The target is the BRCT domain of DNA ligase from Rhodococcus jostii.

Target sequence: SIPRNLEGLSIVVTGSLETFSRDQAKEAILIRGGKAAGSVSKKTAFVVVGESPGSKHDKAVELGVPVLDEDGFRRLLEGGPDAVAESGV

Starting minibinder: QNYTLDVDIWPDREAGIVNVYLDVMNEDMEVVKELYRVIRFVNGKPDKEKAKAAIMADFERWAQ

Backbone model:
Amino acid sequence: SIPRNLEGLSIVVTGSLETFSRDQAKEAILIRGGKAAGSVSKKTAFVVVGESPGSKHDKAVELGVPVLDEDGFRRLLEGGPDAVAESGV
Amino acid sequence: QNYTLDVDIWPDREAGIVNVYLDVMNEDMEVVKELYRVIRFVNGKPDKEKAKAAIMADFERWAQ
């Protein structure tokens, strides 16, 4: 079974990913206990940034919310927040 | 009213369509409206400028 290693985490995806559809990215978050949020706030755990990201990326930088690229997102899905803490979020 | 707009363009190459999303956000970066549209590929390729133009027209109609 898939571990719920994102339980209680709010994650925003902005821009397009190469290997996930938008629905696939949201589903990957949801089945692991996370929330696929539309808005970035100080409560947001991570912002995943794909190609041509919008103002949500700028807001993440402004608020100091960790930003992940698609490889970082894959690490997050596989190993939870501990898997990305050392990679410079 | 000052809105911040976030446009996401998601091609679906199997279906030959572009899924286009626009989040309309207030000054607190809360999403107050989500707009969605589909456009077809042009000459077998996603046309991101057409997709952006189409969803922005939808926004202008909503915001008028």
């Amino acid at each position: 079974s898939i571990p719920r290693n994102l339980e209680g985490l709010s994650i925003v995806v902005t821009g397009s990913l190469e290997t996930f559809s938008r629905d696939q990215a949201k589903e990957a978050i949801l089945i692991r206990g996370g929330k696929a949020a539309g808005s970035v706030s100080k409560k947001t755990a991570f912002v995943v940034v794909g190609e041509s990201p919008g103002s949500k990326h700028d807001k993440a930088v402004e608020l100091g919310v960790p930003v992940l690229d698609e490889d970082g997102f894959r690490r997050l899905l596989e190993g939870g927040p501990d898997a990305v803490a050392e990679s410079g979020v | 009213q000052n809105y911040t707009l976030d446009v996401d363009i998601w091609p679906d190459r199997e279906a030959g369509i572009v899924n286009v999303y626009l989040d309309v956000m207030n000054e607190d970066m809360e999403v107050v409206k989500e707009l969605y549209r589909v456009i077809r590929f042009v000459n077998g390729k996603p046309d991101k400028e057409k997709a952006k133009a189409a969803i922005m027209a939808d926004f202008e109609r909503w915001a008028q």

All structures and binding effects here are computed, not measured, and may be mistaken.

Is predicted binding lower or higher after the binder swaps p.Asp8Glu, p.Met25Phe, p.Met29Phe and p.Phe41Leu?

Higher, and this design becomes the baseline. On the first strand, Asp8 hydrogen-bonds to the backbone of target Gly15, whereas the longer Glu8 forms salt bridges with target Arg22 and Lys56. Loop residue Phe29 extends methionine's contact with target Lys59 to Ser55 and Lys56. Position 25 still rests against target Lys56, and 41 makes no lasting contact. Longer reach and broader packing may both contribute.

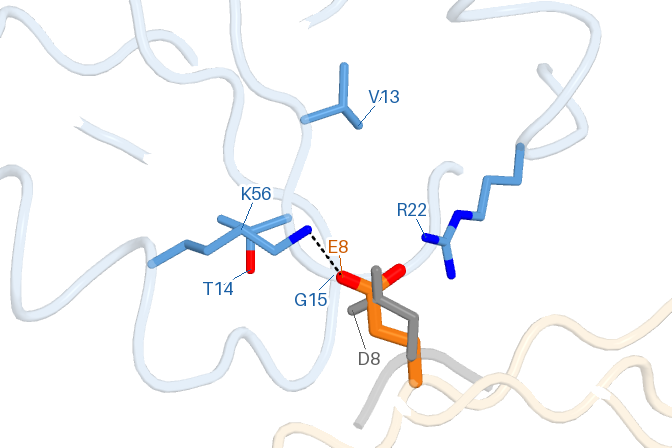
Binder p.Asp8Glu, with the old side chain gray, the new one orange, and target residues including Gly15, Arg22 and Lys56 blue. These views use one predicted model apiece and draw its polar contacts as dashes; the description keeps to bonds found in a majority of the models.

What's the likely effect of p.Pro11Ser, p.Phe25Tyr, p.Phe29Met and p.Glu34Tyr?

Likely a large loss in binding, so the baseline stays. The swaps alter both rings that lie against target Lys56, along with Pro11 and Glu34 at the interface's edge. The binder can no longer be placed reliably, which leaves the cause open.

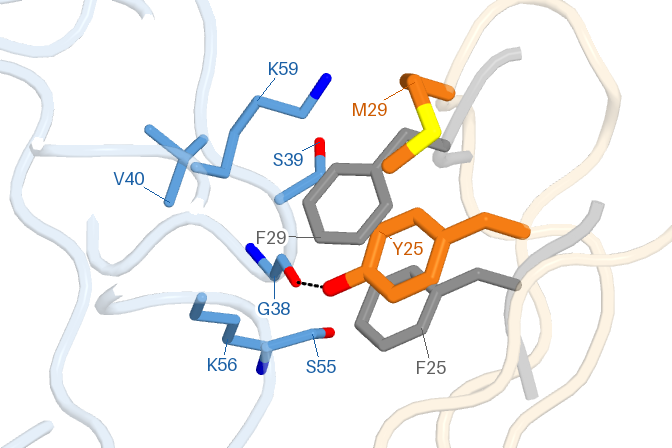
Binder p.Phe29Met and p.Phe25Tyr, with target Ser55, Lys56 and Lys59.

Quick check on p.Glu14Arg and p.Tyr36His: gain, loss, or wash?

A predicted gain, and both swaps join the baseline. Neither loop position 14 nor third-strand position 36 touches the target consistently, before or after, so the contacts don't explain it.

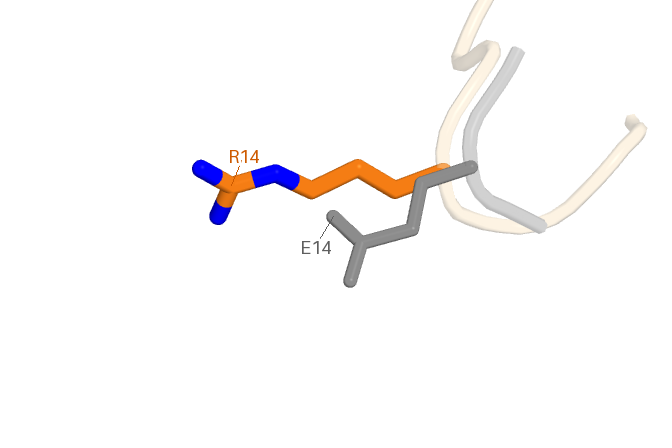
Binder p.Glu14Arg, with no target residue near enough to draw.

Is binding impaired by p.Val18Ala and p.Phe25Leu?

No, it's predicted to be enhanced, and both second-strand swaps are kept. Position 18 stays out of contact, while Leu25 gives up the ring's packing against target Ser39 and Lys56. Binder Asp23 now leans on that lysine, but binder Asp6 loses its hydrogen bond to it and Glu8 its salt bridge. These shifts offer no clear reason for the gain.

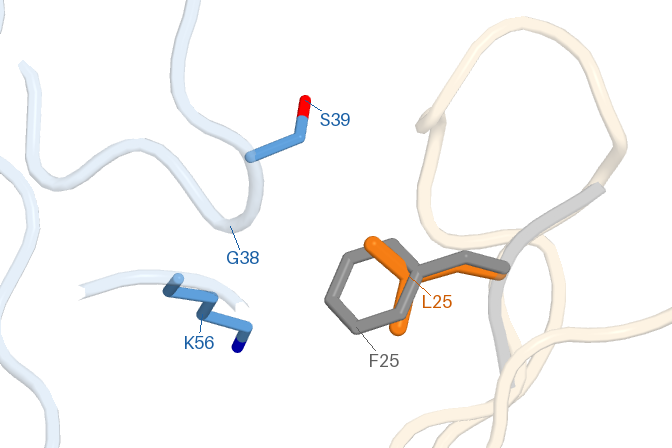
Binder p.Phe25Leu, with target Gly38, Ser39 and Lys56.

Would you expect p.Glu8Asp, p.Asp28Tyr, p.Ile39Phe and p.Leu41Phe to destabilise the complex?

Yes, it's likely to be much less stable, and the baseline stands. Asp8 keeps the hydrogen bond to target Gly15 but loses glutamate's contacts with target Thr14 and Arg22. The other swapped positions stay off the target, so the shorter acid is the natural suspect, though it isn't tested alone.

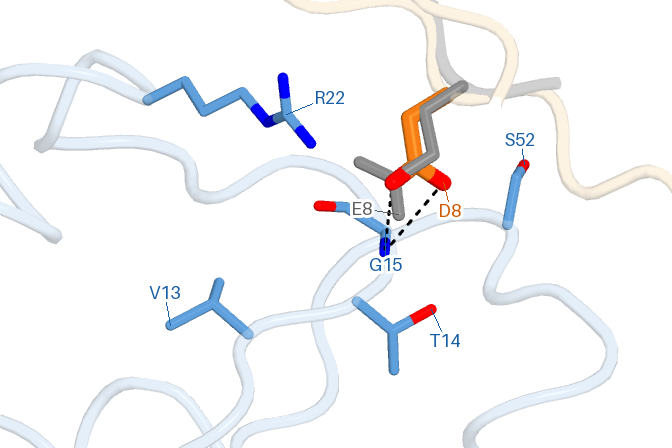
Binder p.Glu8Asp, with target Thr14, Gly15 and Arg22.

Is binding lower or higher after p.Asp6Glu and p.Tyr21Ala?

Far lower, by prediction, and neither swap is kept. In the baseline, first-strand Asp6 fits against target Gly54 and hydrogen-bonds to Ser55, while second-strand Tyr21 lies against target Arg22. A longer acid may fit poorly, and alanine cannot replace a ring's surface, but the new arrangement is too uncertain to confirm either idea.

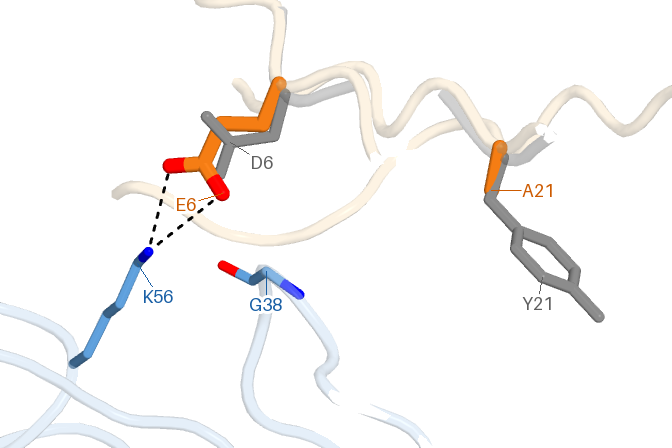
Binder p.Asp6Glu and p.Tyr21Ala, with the old binder overlaid on the new pose beside target Gly38 and Lys56.

What's the likely effect of p.Asp6His, p.Glu8Asp, p.Trp10Phe and p.Val31Lys?

Likely a steep loss in binding, leaving the baseline unchanged. First-strand Trp10 covers target Val13, Gly15, Ser16, Leu17, Ser21 and Arg22, a patch phenylalanine may be too small to span. The design also alters the acids at 6 and 8, and puts a positive charge where binder Val31 meets target Gly38. No dependable model of the complex emerges to separate these effects.

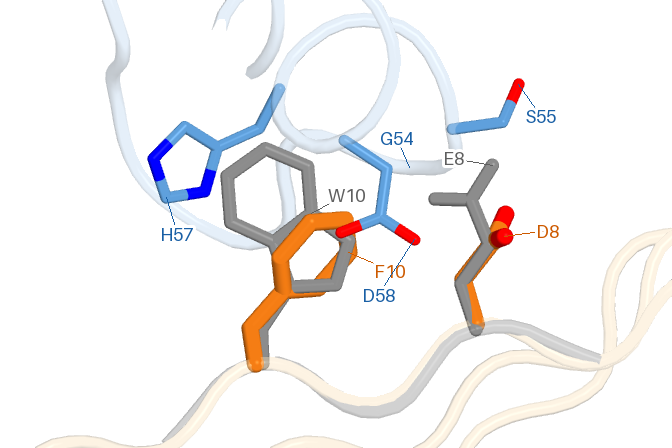
Binder p.Trp10Phe and p.Glu8Asp, with the old binder overlaid on the new pose beside target Gly54, Ser55, His57 and Asp58.

Gain, loss, or wash for p.Pro11Leu and p.Glu34Trp?

A large predicted loss, so both are dropped. Baseline Pro11 only grazes target Ser16, but Glu34, on the third strand, forms salt bridges with target Arg22 and Lys26. Tryptophan cannot supply that charge, and losing proline may loosen the backbone. Both are inferences, as the binder's new position is unresolved.

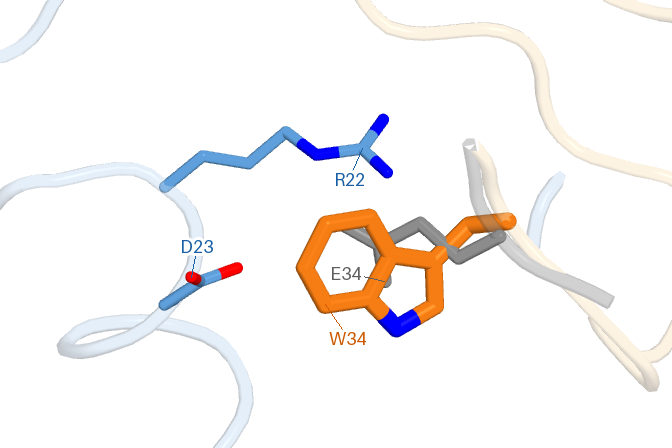
Binder p.Glu34Trp, with the old binder overlaid on the new pose beside target Arg22 and Asp23.

Is binding impaired by p.Asp6Ser, p.Ile9Val and p.Phe29Trp?

Yes, it's predicted to be badly impaired, and the baseline holds. Ser6 removes the negative charge beside target Ser55, at the start of a helix, where acids are often favored. Trp29 may be too bulky for phenylalanine's place against target Ser55, Lys56 and Lys59, while baseline Ile9 merely brushes target Ser16. The new contacts can't be read with confidence.

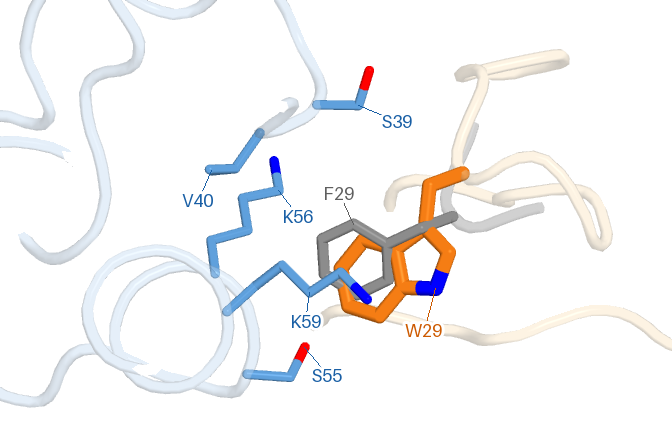
Binder p.Phe29Trp, with target Ser39, Ser55, Lys56 and Lys59.

Would you expect p.Phe29Glu and p.Glu34Gln to destabilise the complex?

Yes, probably severely, so neither carries forward. An acid at 29 might seem suited to target Lys56 and Lys59, but it sacrifices a ring that can pack along their hydrocarbon stems. Neutral Gln34 cannot form salt bridges with target Arg22 and Lys26. Either change could explain why the model finds no convincing fit.

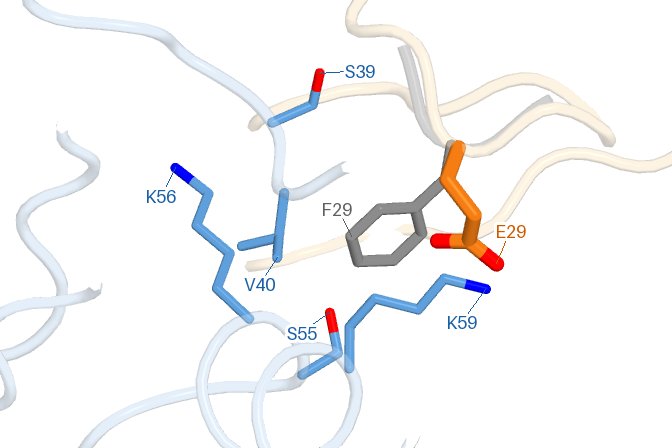
Binder p.Phe29Glu, with target Ser55, Lys56 and Lys59.

Is binding lower or higher after p.Leu25Phe, p.Glu30Leu and p.Arg40Pro?

Higher in the prediction, making this the new baseline. Phe25 restores packing against target Lys56, and binder Glu8 regains its salt bridge there. In exchange, binder Asp23 stops packing against that lysine, and Phe29 loses its backbone hydrogen bond to target Ser39. Position 30 still only skims that serine, and 40 stays clear. The ring may help position the lysine, though an earlier design improves while losing it.

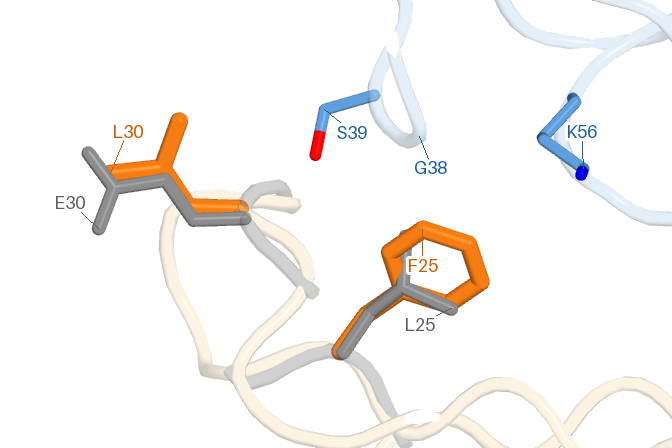
Binder p.Leu25Phe and p.Glu30Leu, with target Gly38, Ser39 and Lys56.

What's the likely effect of p.Thr4Ile, p.Glu8Asp and p.Val31Glu?

Likely a major loss in binding, and the design is set aside. Asp8 still pairs with target Arg22 but loses Thr14, Gly15 and Lys56. Positions 4 and 31 keep their contacts, and binder Asp23 gains packing against target Lys56. This again suggests that aspartate is too short to serve all of glutamate's partners at once.

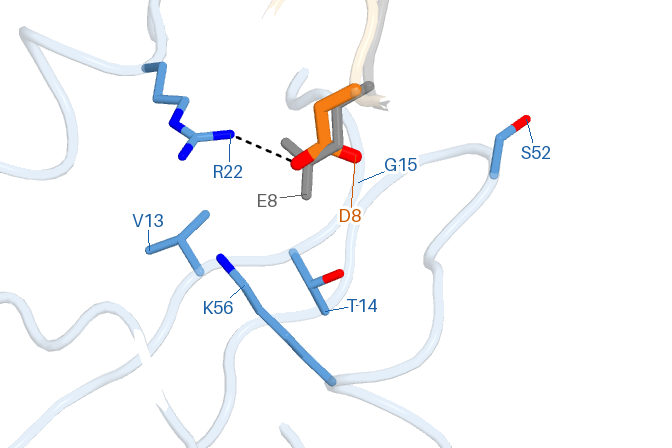
Binder p.Glu8Asp, with target Thr14, Gly15, Arg22 and Lys56.

Quick check on p.Ala18Val, p.Phe25Leu, p.Leu30Glu and p.His36Tyr: gain, loss, or wash?

A heavy predicted loss, so the baseline remains. Leu25 lets go of target Lys56 and binder Glu8 no longer packs against target Thr14, although binder Phe29 recovers its backbone bond to target Ser39. Positions 18, 30 and 36 make little or no contact. Each swap undoes part of an earlier improvement, but the contacts hardly account for so large a drop.

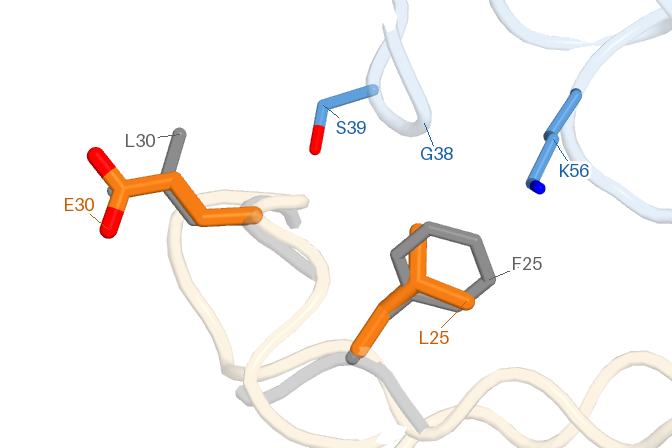
Binder p.Phe25Leu and p.Leu30Glu, with target Gly38, Ser39 and Lys56.

Is binding impaired by p.Thr4Ile, p.Phe25Met, p.Phe29Met and p.His36Tyr?

Yes, modelled binding is weaker, and the swaps are discarded. Met25 only brushes the target, and Met29 loses target Lys56 while gaining a backbone bond to Ser39. Binder Glu8 loses its packing against target Thr14 and its bridge to Lys56, and binder Glu34 parts from target Lys26. Contacts at 4 and 36 are unchanged. Flexible methionines may support target Lys56 less well than rings do.

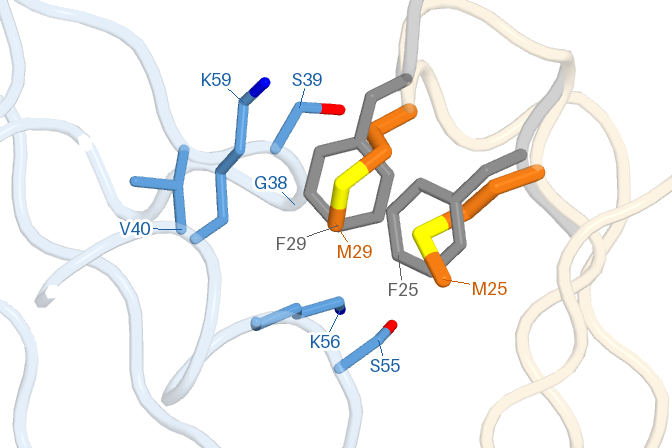
Binder p.Phe29Met and p.Phe25Met, with target Ser39, Ser55, Lys56 and Lys59.

Would you expect p.Glu8Asp, p.Phe29Asp and p.Ala57Glu to destabilise the complex?

Yes, it's likely greatly destabilised, and the baseline is retained. Binder Ala57 sits in the helix without engaging the target, so suspicion falls on the shortened acid at 8 and the loss of the ring against target Ser55, Lys56 and Lys59. There is no trustworthy placement to check this against.

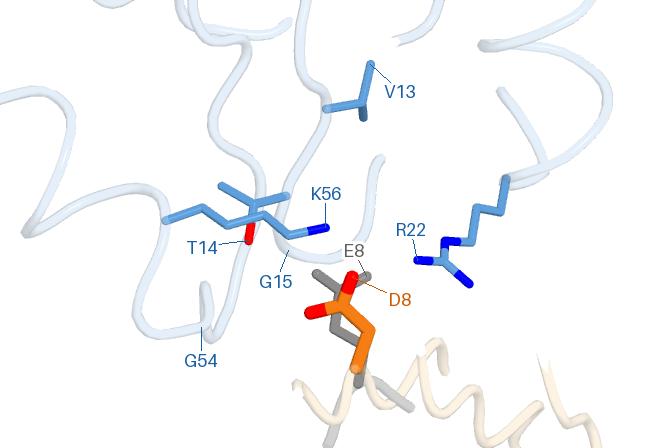
Binder p.Glu8Asp, with target Thr14, Arg22, Gly54 and Lys56.

Is binding lower or higher after p.Glu8Trp and p.Leu30Ile?

It's expected to be much lower, and neither swap is adopted. Tryptophan puts a bulky, neutral ring where Glu8 bridges target Arg22 and Lys56. That seems more disruptive than the mild change at peripheral position 30, though how this binder would sit is unclear.

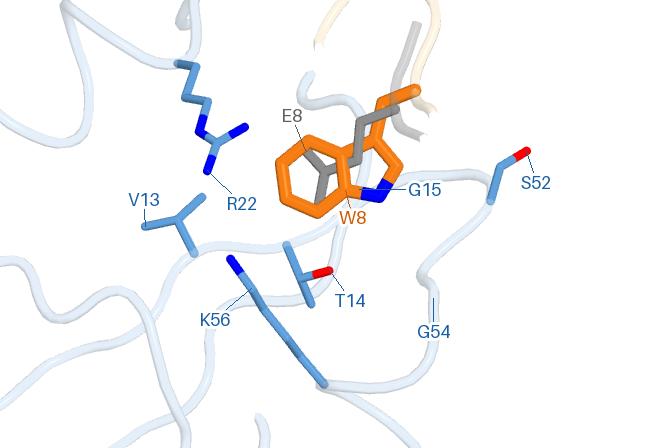
Binder p.Glu8Trp, with target Thr14, Gly15, Arg22 and Lys56.

Which design comes out best overall?

The baseline established by p.Leu25Phe, p.Glu30Leu and p.Arg40Pro, which is predicted to bind far better than the start and has a confidently modelled interface. It differs from the start by p.Asp8Glu, p.Glu14Arg, p.Val18Ala, p.Met25Phe, p.Met29Phe, p.Glu30Leu, p.Tyr36His, p.Arg40Pro and p.Phe41Leu.

Final sequence: QNYTLDVEIWPDRRAGIANVYLDVFNEDFLVVKELHRVIPLVNGKPDKEKAKAAIMADFERWAQ

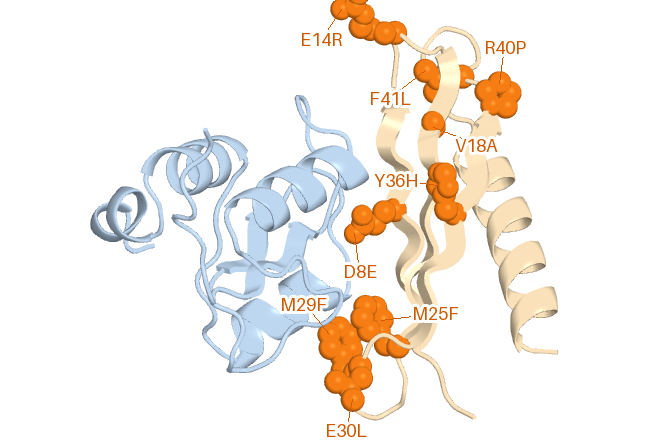
The whole final complex, with the target pale blue, the binder pale orange, and side chains that differ from the start as orange spheres.

So what does this target want from a binder?

The predictions favor well-placed acids and aromatic packing against a positively charged surface. Among the binder's acids, Glu8 reaches target Thr14, Gly15, Arg22 and Lys56, while Asp6 hydrogen-bonds to target Ser55. Binder Asp23 pairs with target Arg22 and Lys56, and binder Glu34 with target Arg22 and Lys26.

For packing, they favor a broad Trp10 over the target loop around Gly15, Tyr21 against target Arg22, and Phe25 and Phe29 around target Lys56, though the evidence at 25 is mixed. Binder Val31 adds contact with target Gly38 and a backbone bond to Ser39.

They disfavor designs that shorten Glu8 or make it aromatic, replace Asp6, neutralise Glu34, shrink Trp10 or Tyr21, or trade Phe29 for an acid, methionine or tryptophan. Because every design combines swaps, these preferences are inferred from patterns across designs.